# A minibinder against Kayvirus UboC: review of the interface

The binder covers a surface of Kayvirus UboC made of helical segments and adjoining loops, with aromatic and aliphatic side chains lying beside lysines and arginines. Every structure and effect reported here comes from a computed prediction of the interface, not from measurement.

Target sequence: MNKEQAKLKFETSIINYENQIKFLDPASMYTRGLIDAKGYSKLALKELEDTGKHSYEDTTWKDSYAKVFTDEEILEFLLSKPRVIFKGNQEKLDEIKKERDKKWKEATKDLPKGSPLGDLSKENYEKFWGALQWSREEREKLTQESRAYYENYLKEIKENK

Starting minibinder, 86 residues: SLIESILEGMPESPLIERLKDHAFEIQSFLDFIKGSKEYDKNDPKDVEKMKEGLKEMLKEQGVMDPNNEEVKKEADKVVDVIVDAQ

Predicted starting complex, target first:
Amino acid sequence: MNKEQAKLKFETSIINYENQIKFLDPASMYTRGLIDAKGYSKLALKELEDTGKHSYEDTTWKDSYAKVFTDEEILEFLLSKPRVIFKGNQEKLDEIKKERDKKWKEATKDLPKGSPLGDLSKENYEKFWGALQWSREEREKLTQESRAYYENYLKEIKENK
Amino acid sequence: SLIESILEGMPESPLIERLKDHAFEIQSFLDFIKGSKEYDKNDPKDVEKMKEGLKEMLKEQGVMDPNNEEVKKEADKVVDVIVDAQ
Repeated sequence: MNKEQAKLKFETSIINYENQIKFLDPASMYTRGLIDAKGYSKLALKELEDTGKHSYEDTTWKDSYAKVFTDEEILEFLLSKPRVIFKGNQEKLDEIKKERDKKWKEATKDLPKGSPLGDLSKENYEKFWGALQWSREEREKLTQESRAYYENYLKEIKENK
Repeated sequence: SLIESILEGMPESPLIERLKDHAFEIQSFLDFIKGSKEYDKNDPKDVEKMKEGLKEMLKEQGVMDPNNEEVKKEADKVVDVIVDAQ
């Protein structure tokens, strides 16, 4: 495989992993495998650009990096993220967003298109930003619940080893 | 998310960490601007309004101290990158 073919392959792989990851459950070990494979594809692309060589077999990358991760490894990865949301809480997050957007639409219903938010009445300006603050507070509750869920599961796994 | 990916590629700083913590709210605000105001990413006036709106959001949410000129300069750069990716 020549340098141009290898570059195209690594760039295409990165795009394909990104497209798959955005539609998958971040808690699944399949998703973790794709995230790791994306990271190794980026490193391979950098190595190729720096040296003109690469160290990966292009036919085995997905299988190598999509190998089964332990539940502990997946949980530690999820807990490394500042805003981890357990999948069961994702639906609650979507409801919070929907309610905030409803409040935003009501606060801005009389605002002409293209007008800055500063043109809102004091009451509606405060409602607009208050809705964002409310939604953040509700999201932070879900993040804390989600972290507690994953931390308890990780603790349970470690205690049963 | 797009916002988290952009911020992961930037030098670490207290501002960047606060922005990561607000990434959900940032994207939600930008999505509202795009959906409710007929945003055209090729219209420089729309792009500038989005940048100014995002900076106002960061001030209102306590992410950016408007009296710290170093933080303002850093925020201007980050906002440019975030909005250009929209």

At the start, binder helix 2 runs from target R83, R136 and R139, past W104 and F128, to the target loop around S115. Binder helix 3 lies against target Y125, W129 and L132. Each mutant is built on the running best, initially the starting design, and compared with it. All mutations are in the binder.

## Helix 3 and the end of helix 2

Mutant E60D has far lower predicted affinity than the starting design. On helix 3, E60 hydrogen bonds to target Y125 and rests against both Y125 and W129. Aspartate keeps the charge but is one methylene shorter, so lost reach is a plausible cause, although the mutant yields no reliable structure to check. E60 stays.

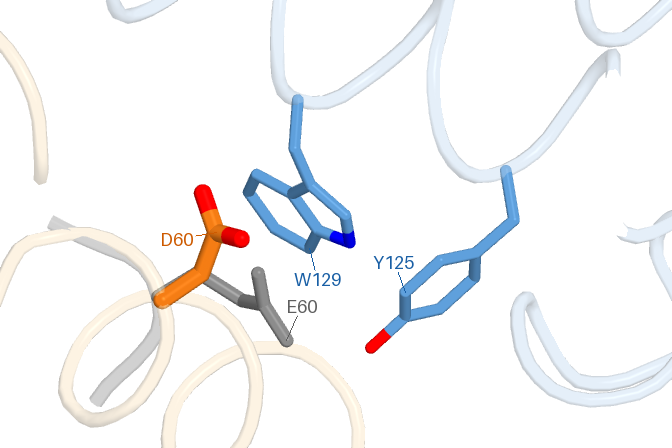
E60D beside target Y125 and W129, with the old side chain in gray, the new one in orange and target residues in blue. Dashes in these pictures mark polar contacts in a single prediction; the text counts only contacts that most of the models share.

With K37L, the binder is predicted to hold the target more tightly. K37, at the end of helix 2, hydrogen bonds to the backbone of target S115. Leucine instead settles against target T108, L111 and L117, and its backbone bonds to that of G114. Covering these largely nonpolar groups probably explains the gain. Binder F32, S36 and Y39 also add contacts, while E38 loses its salt bridge to target K113. K37L is carried forward.

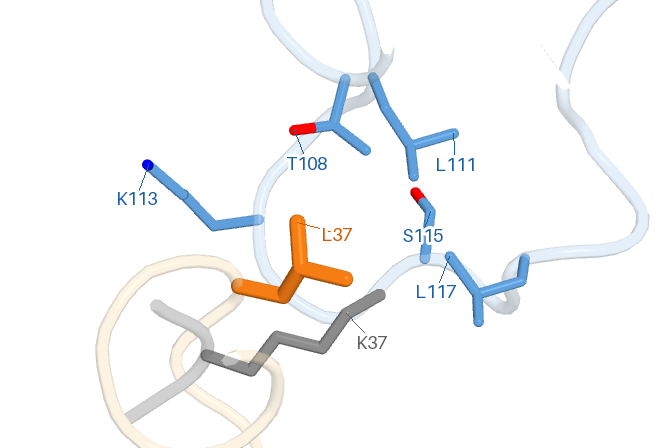
K37L among target T108, L111, K113, S115 and L117.

If Q61L is introduced, predicted binding is essentially unchanged. Either side chain lies against target L132 from helix 3. Elsewhere, a new hydrogen bond to target Q133 accompanies the loss of polar contacts with R136. The mutation is not kept.

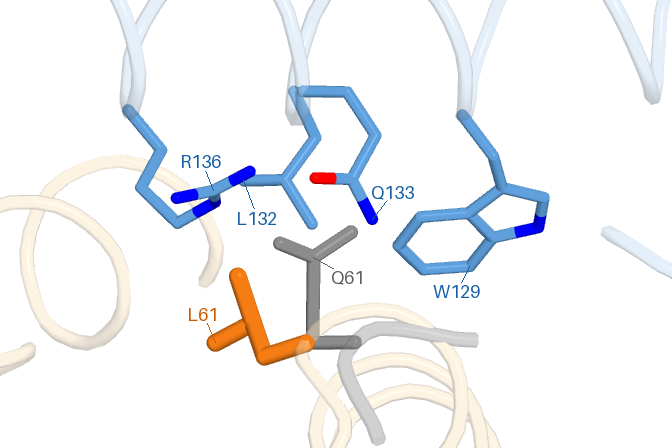
Q61L near target W129, L132, Q133 and R136.

E56K comes out as a large predicted loss. On helix 3, E56 hydrogen bonds to target Y125 and leans on Y125 and W129. Lysine still touches both rings but loses the bond, probably because it cannot accept one from the tyrosine hydroxyl. The charge reversal may add to the cost. The running best stands.

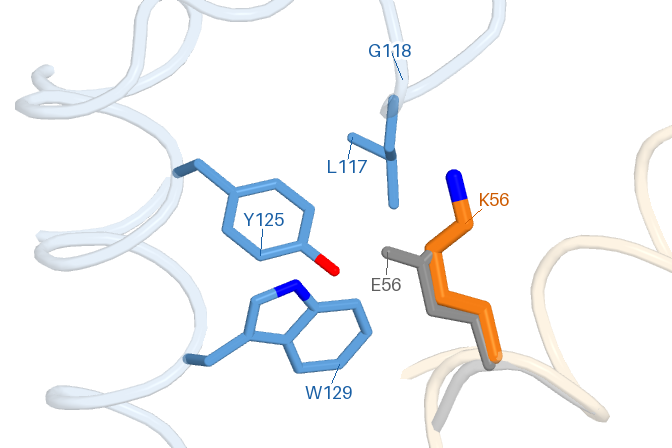
E56K with target L117, G118, Y125 and W129.

Mutant E60M is similar to the running best in predicted affinity. Methionine gives up the hydrogen bond to target Y125 but still reaches W129, which suggests that length matters more here than charge or that bond. It is not adopted.

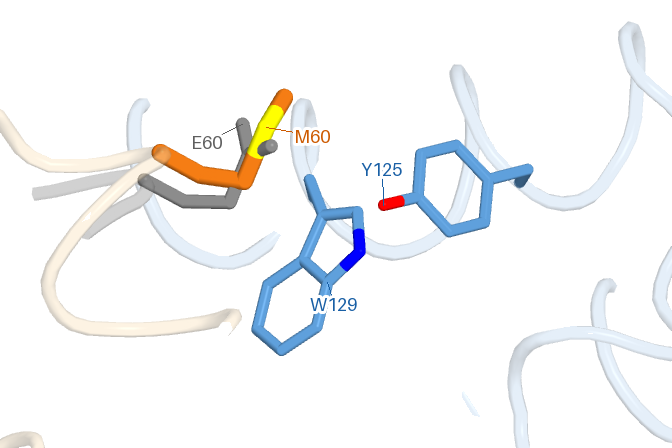
E60M beside target Y125 and W129.

As for E60Y, it is expected to bind much like the running best. Tyrosine also keeps the contact with target W129 and drops the bond to Y125. Binder E38 regains its salt bridge to target K113 and binder Q61 bonds to target Q133, with no net benefit. E60 remains.

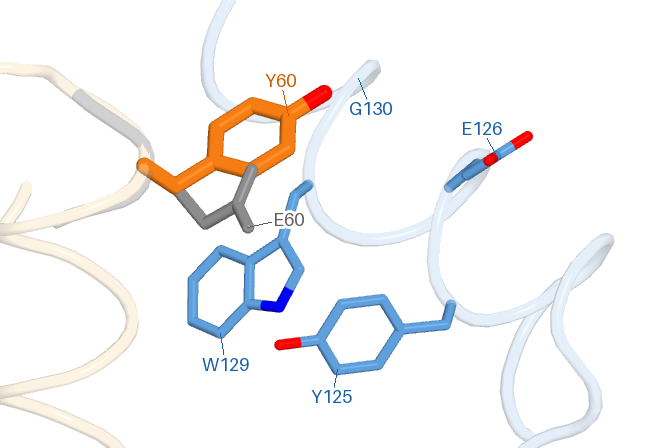
E60Y with target Y125, E126, W129 and G130.

## The central face of helices 2 and 3

Introducing F32L severely impairs predicted binding. The F32 ring projects from helix 2 to meet target W104, K105 and F128, and with leucine the binder cannot be placed with confidence. Hydrophobicity alone seems insufficient: the site probably needs the breadth and flatness of an aromatic ring. F32 is retained.

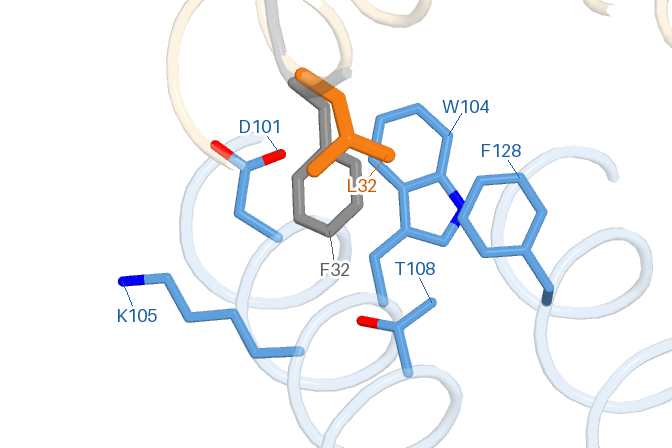
F32L laid onto the earlier design's pose, with target D101, W104, K105, T108 and F128.

Together, S28A, I33L and E56Q register a predicted gain. On helix 2, A28 trades serine's hydrogen bond to target R100 for contact with W104, while position 33 has no consistent target contact before or after. On helix 3, Q56 keeps the bond to target Y125, though not the packing on Y125 and W129. Target T108 now meets binder F32 in place of L37, which also leaves target L117. Alanine and leucine favor helices, which may help, but no single mutation can be credited. All three are carried forward.

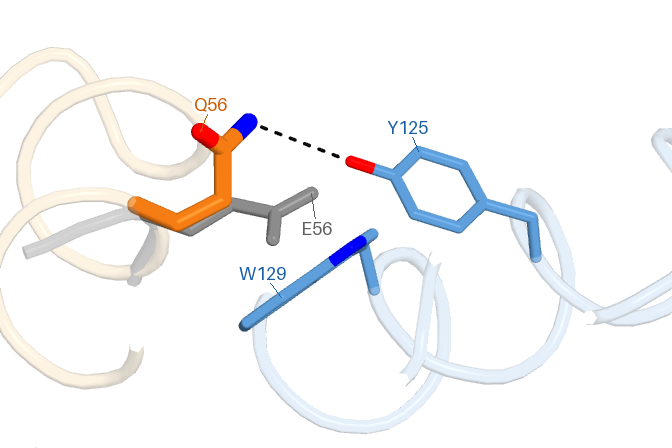
E56Q beside target Y125 and W129.

The mutant combining A23G, F24R and F29R has far lower predicted affinity. In the running best, A23 only grazes target R83, F24 lies against R83 and R139, and F29 nestles among L117, F128 and W129. No dependable complex emerges for the mutant. Glycine may loosen the helix, one arginine faces positive charges and the other faces a hydrophobic patch, so any of them could be responsible. None is kept.

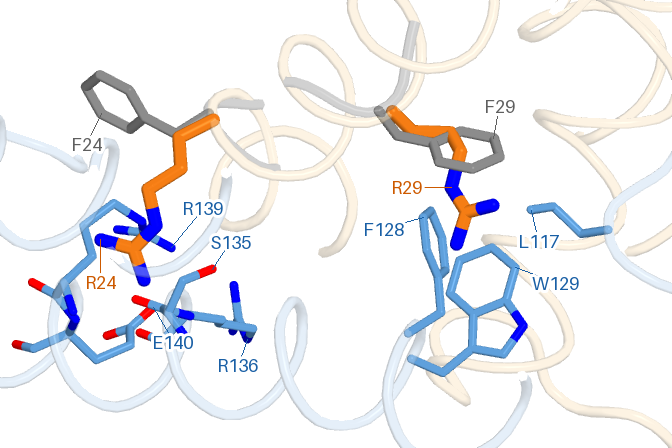
F24R and F29R laid onto the earlier design's pose, near target L117, F128, W129, R136 and R139.

With E60W, the binder is predicted to hold the target more loosely. Tryptophan touches target Y125, E126 and W129 but lacks glutamate's hydrogen bond to Y125. Methionine and tyrosine lose that bond without penalty on an earlier background, so excess bulk is the likelier cause. E60 stays.

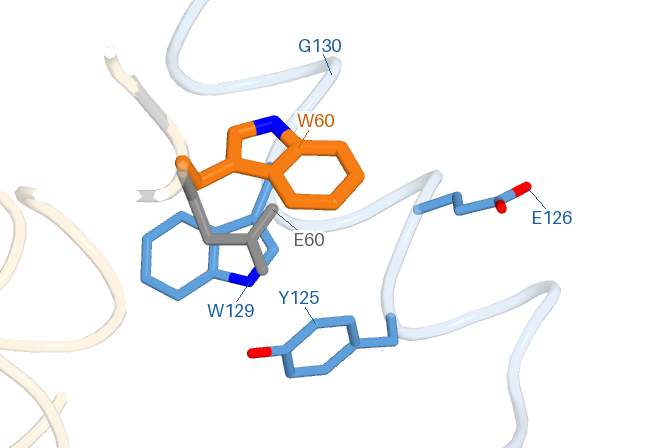
E60W with target Y125, E126, W129 and G130.

## The first half of helix 2 and its neighbors

If E25R is introduced, the prediction is a severe impairment of binding. E25 forms salt bridges with target R136 and R139 and lies along L132 and R136. Arginine would presumably turn that attraction into repulsion, though the modelled complex is too uncertain to show it. E25 is retained.

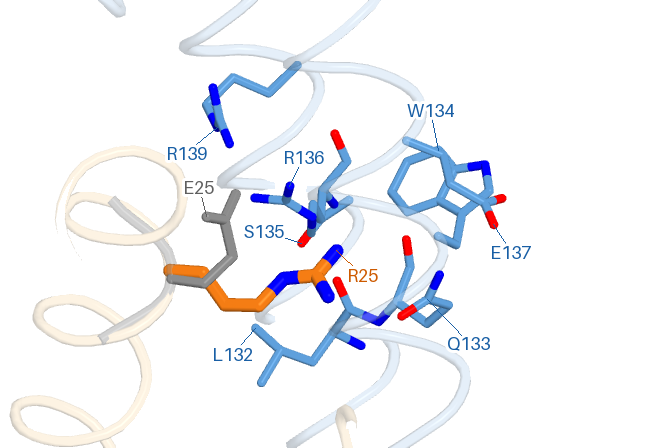
E25R laid onto the earlier design's pose, near target L132, Q133, R136 and R139.

The computed verdict on H22Y, F29L and M57I together is neutral. Y22 stays against target R136 without histidine's hydrogen bond. L29 keeps target F128 and W129 but no longer reaches L117, and I57 on helix 3 covers target W129 and L132 as methionine does. Most of the packing survives, which may explain the tolerance, although opposing effects could also cancel. The running best is unchanged.

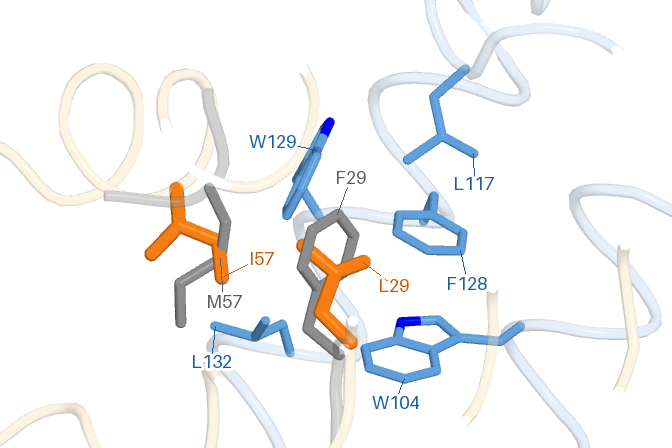
F29L and M57I with target W104, L117, F128, W129 and L132.

Mutant F24D has higher predicted affinity than the running best. Where phenylalanine lies against target R83 and R139, aspartate forms salt bridges with K97 and R139, so this basic patch appears to prefer a counter-charge to a ring. Target R83 also switches its salt bridge from binder E4 to E25, and the gain comes despite binder E60 losing its bond to target Y125. F24D is carried forward.

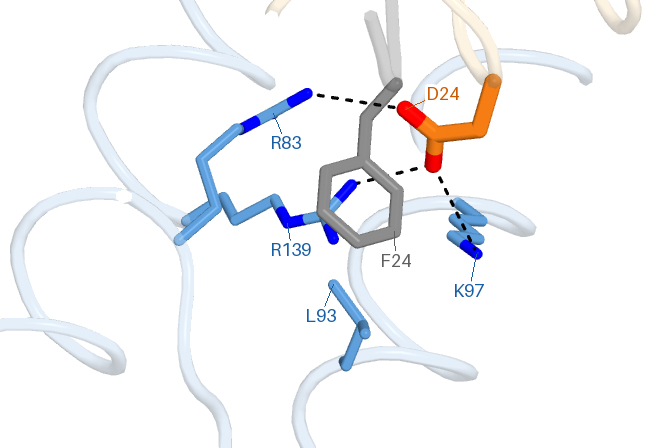
F24D among target R83, L93, K97 and R139.

With D21E, F29I and F32E, binding is predicted to be far looser. In the running best, D21 makes a backbone hydrogen bond with target R83, while F29 and F32 together cover a patch that includes target W104, F128 and W129. The mutant has no trustworthy placement. Given the F32L result, a charge in place of that ring is the leading suspect, but the three effects cannot be separated. None is kept.

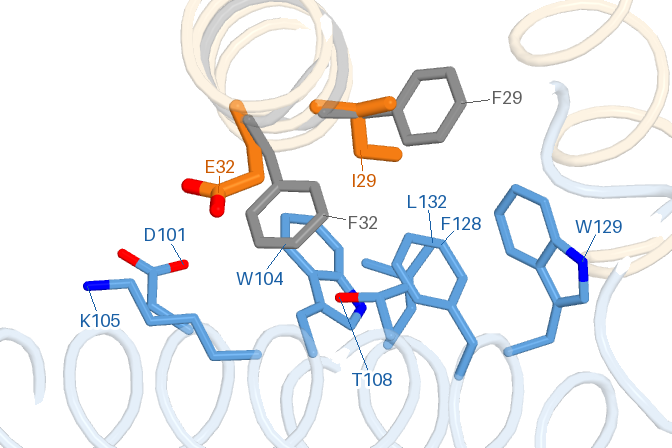
F32E and F29I laid onto the earlier design's pose, near target W104, K105, T108, F128 and W129.

Introducing D21A leaves predicted binding about the same. The hydrogen bond with target R83 runs through the backbone and survives, so the aspartate side chain seems to contribute little. Binder E60 recovers its bond to target Y125 without evident benefit. D21 remains.

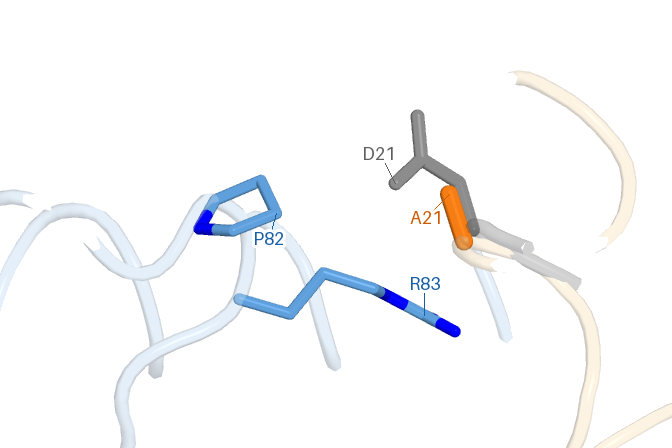
D21A beside target P82 and R83.

## The edges of the interface

D24F, S36Y and L37W together amount to a large predicted loss. F24 replaces the salt bridges to target K97 and R139 with packing. At the end of helix 2, Y36 exchanges a backbone bond with target K113 for contacts with T108, G114, S115 and L117, while W37 leaves target L111 and L117 and sits at G114 and S115. The binder shifts, bringing its D21 near the like charge of target E140. Undoing F24D probably costs something, and two large rings may crowd the loop. The running best stands.

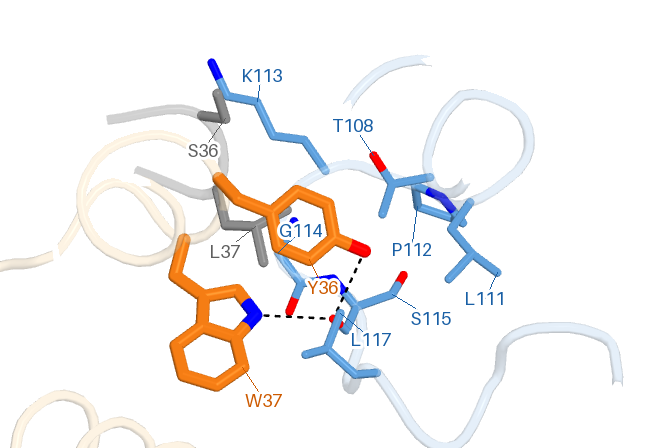
L37W and S36Y, with the old binder laid onto the new pose, near target T108, L111, G114, S115 and L117.

Mutant E60Q is close to the running best in predicted affinity. Glutamine has the same reach as glutamate and likewise rests on target W129, again suggesting that the charge is dispensable. It is not adopted.

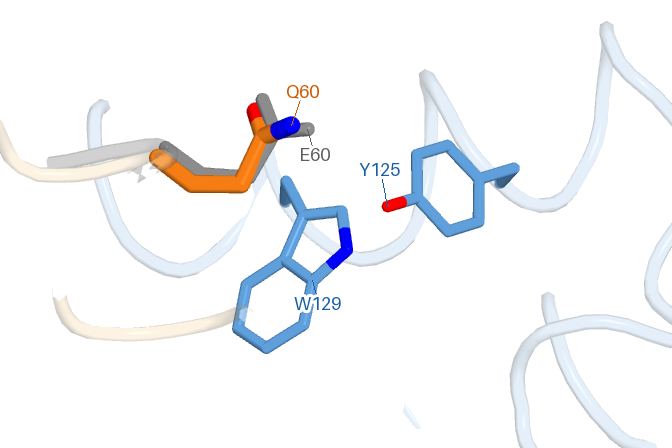
E60Q beside target Y125 and W129.

## The whole interface

The best design overall carries F24D, S28A, I33L, K37L and E56Q. It is predicted to bind far better than the start, and its interface is modelled with confidence.

Final sequence: SLIESILEGMPESPLIERLKDHADEIQAFLDFLKGSLEYDKNDPKDVEKMKEGLKQMLKEQGVMDPNNEEVKKEADKVVDVIVDAQ

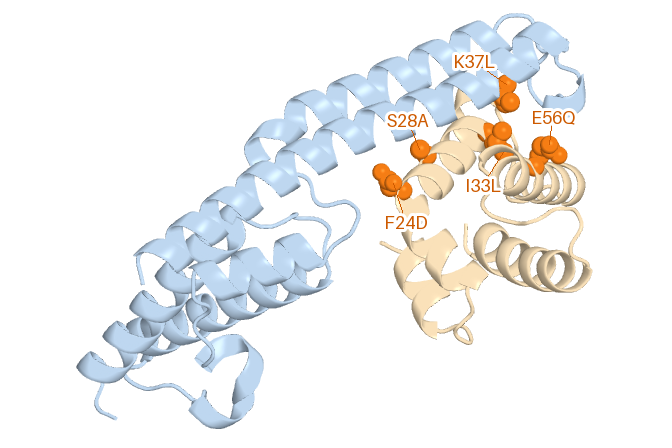
The final complex, with the target in pale blue, the binder in pale orange and side chains that differ from the start as orange spheres.

The predictions favor a helix 2 that is acidic toward one end and hydrophobic toward the other. Binder D24 and E25 between them pair with target R83, K97 and R139. An aromatic ring at 32 covers target W104 and F128, and a hydrophobic residue at 29 meets F128 and W129, with leucine tolerated there in one combination. Leucine at 37 fits against target L111 and L117. A28 and L33 are supported only as a set with Q56.

On helix 3, the predictions favor a hydrogen-bond acceptor at 56 for target Y125 and a nonpolar side chain at 57 for W129 and L132. Position 60 accepts glutamate, glutamine, methionine or tyrosine, and positions 21 and 61 also show some latitude.

They argue against positive charge at 25 or 56, against trading the ring at 32 even for leucine, and against the short aspartate or bulky tryptophan at 60. Arginines at 24 and 29 and large rings at 36 and 37 also look unfavorable, though that evidence comes only from combined mutations.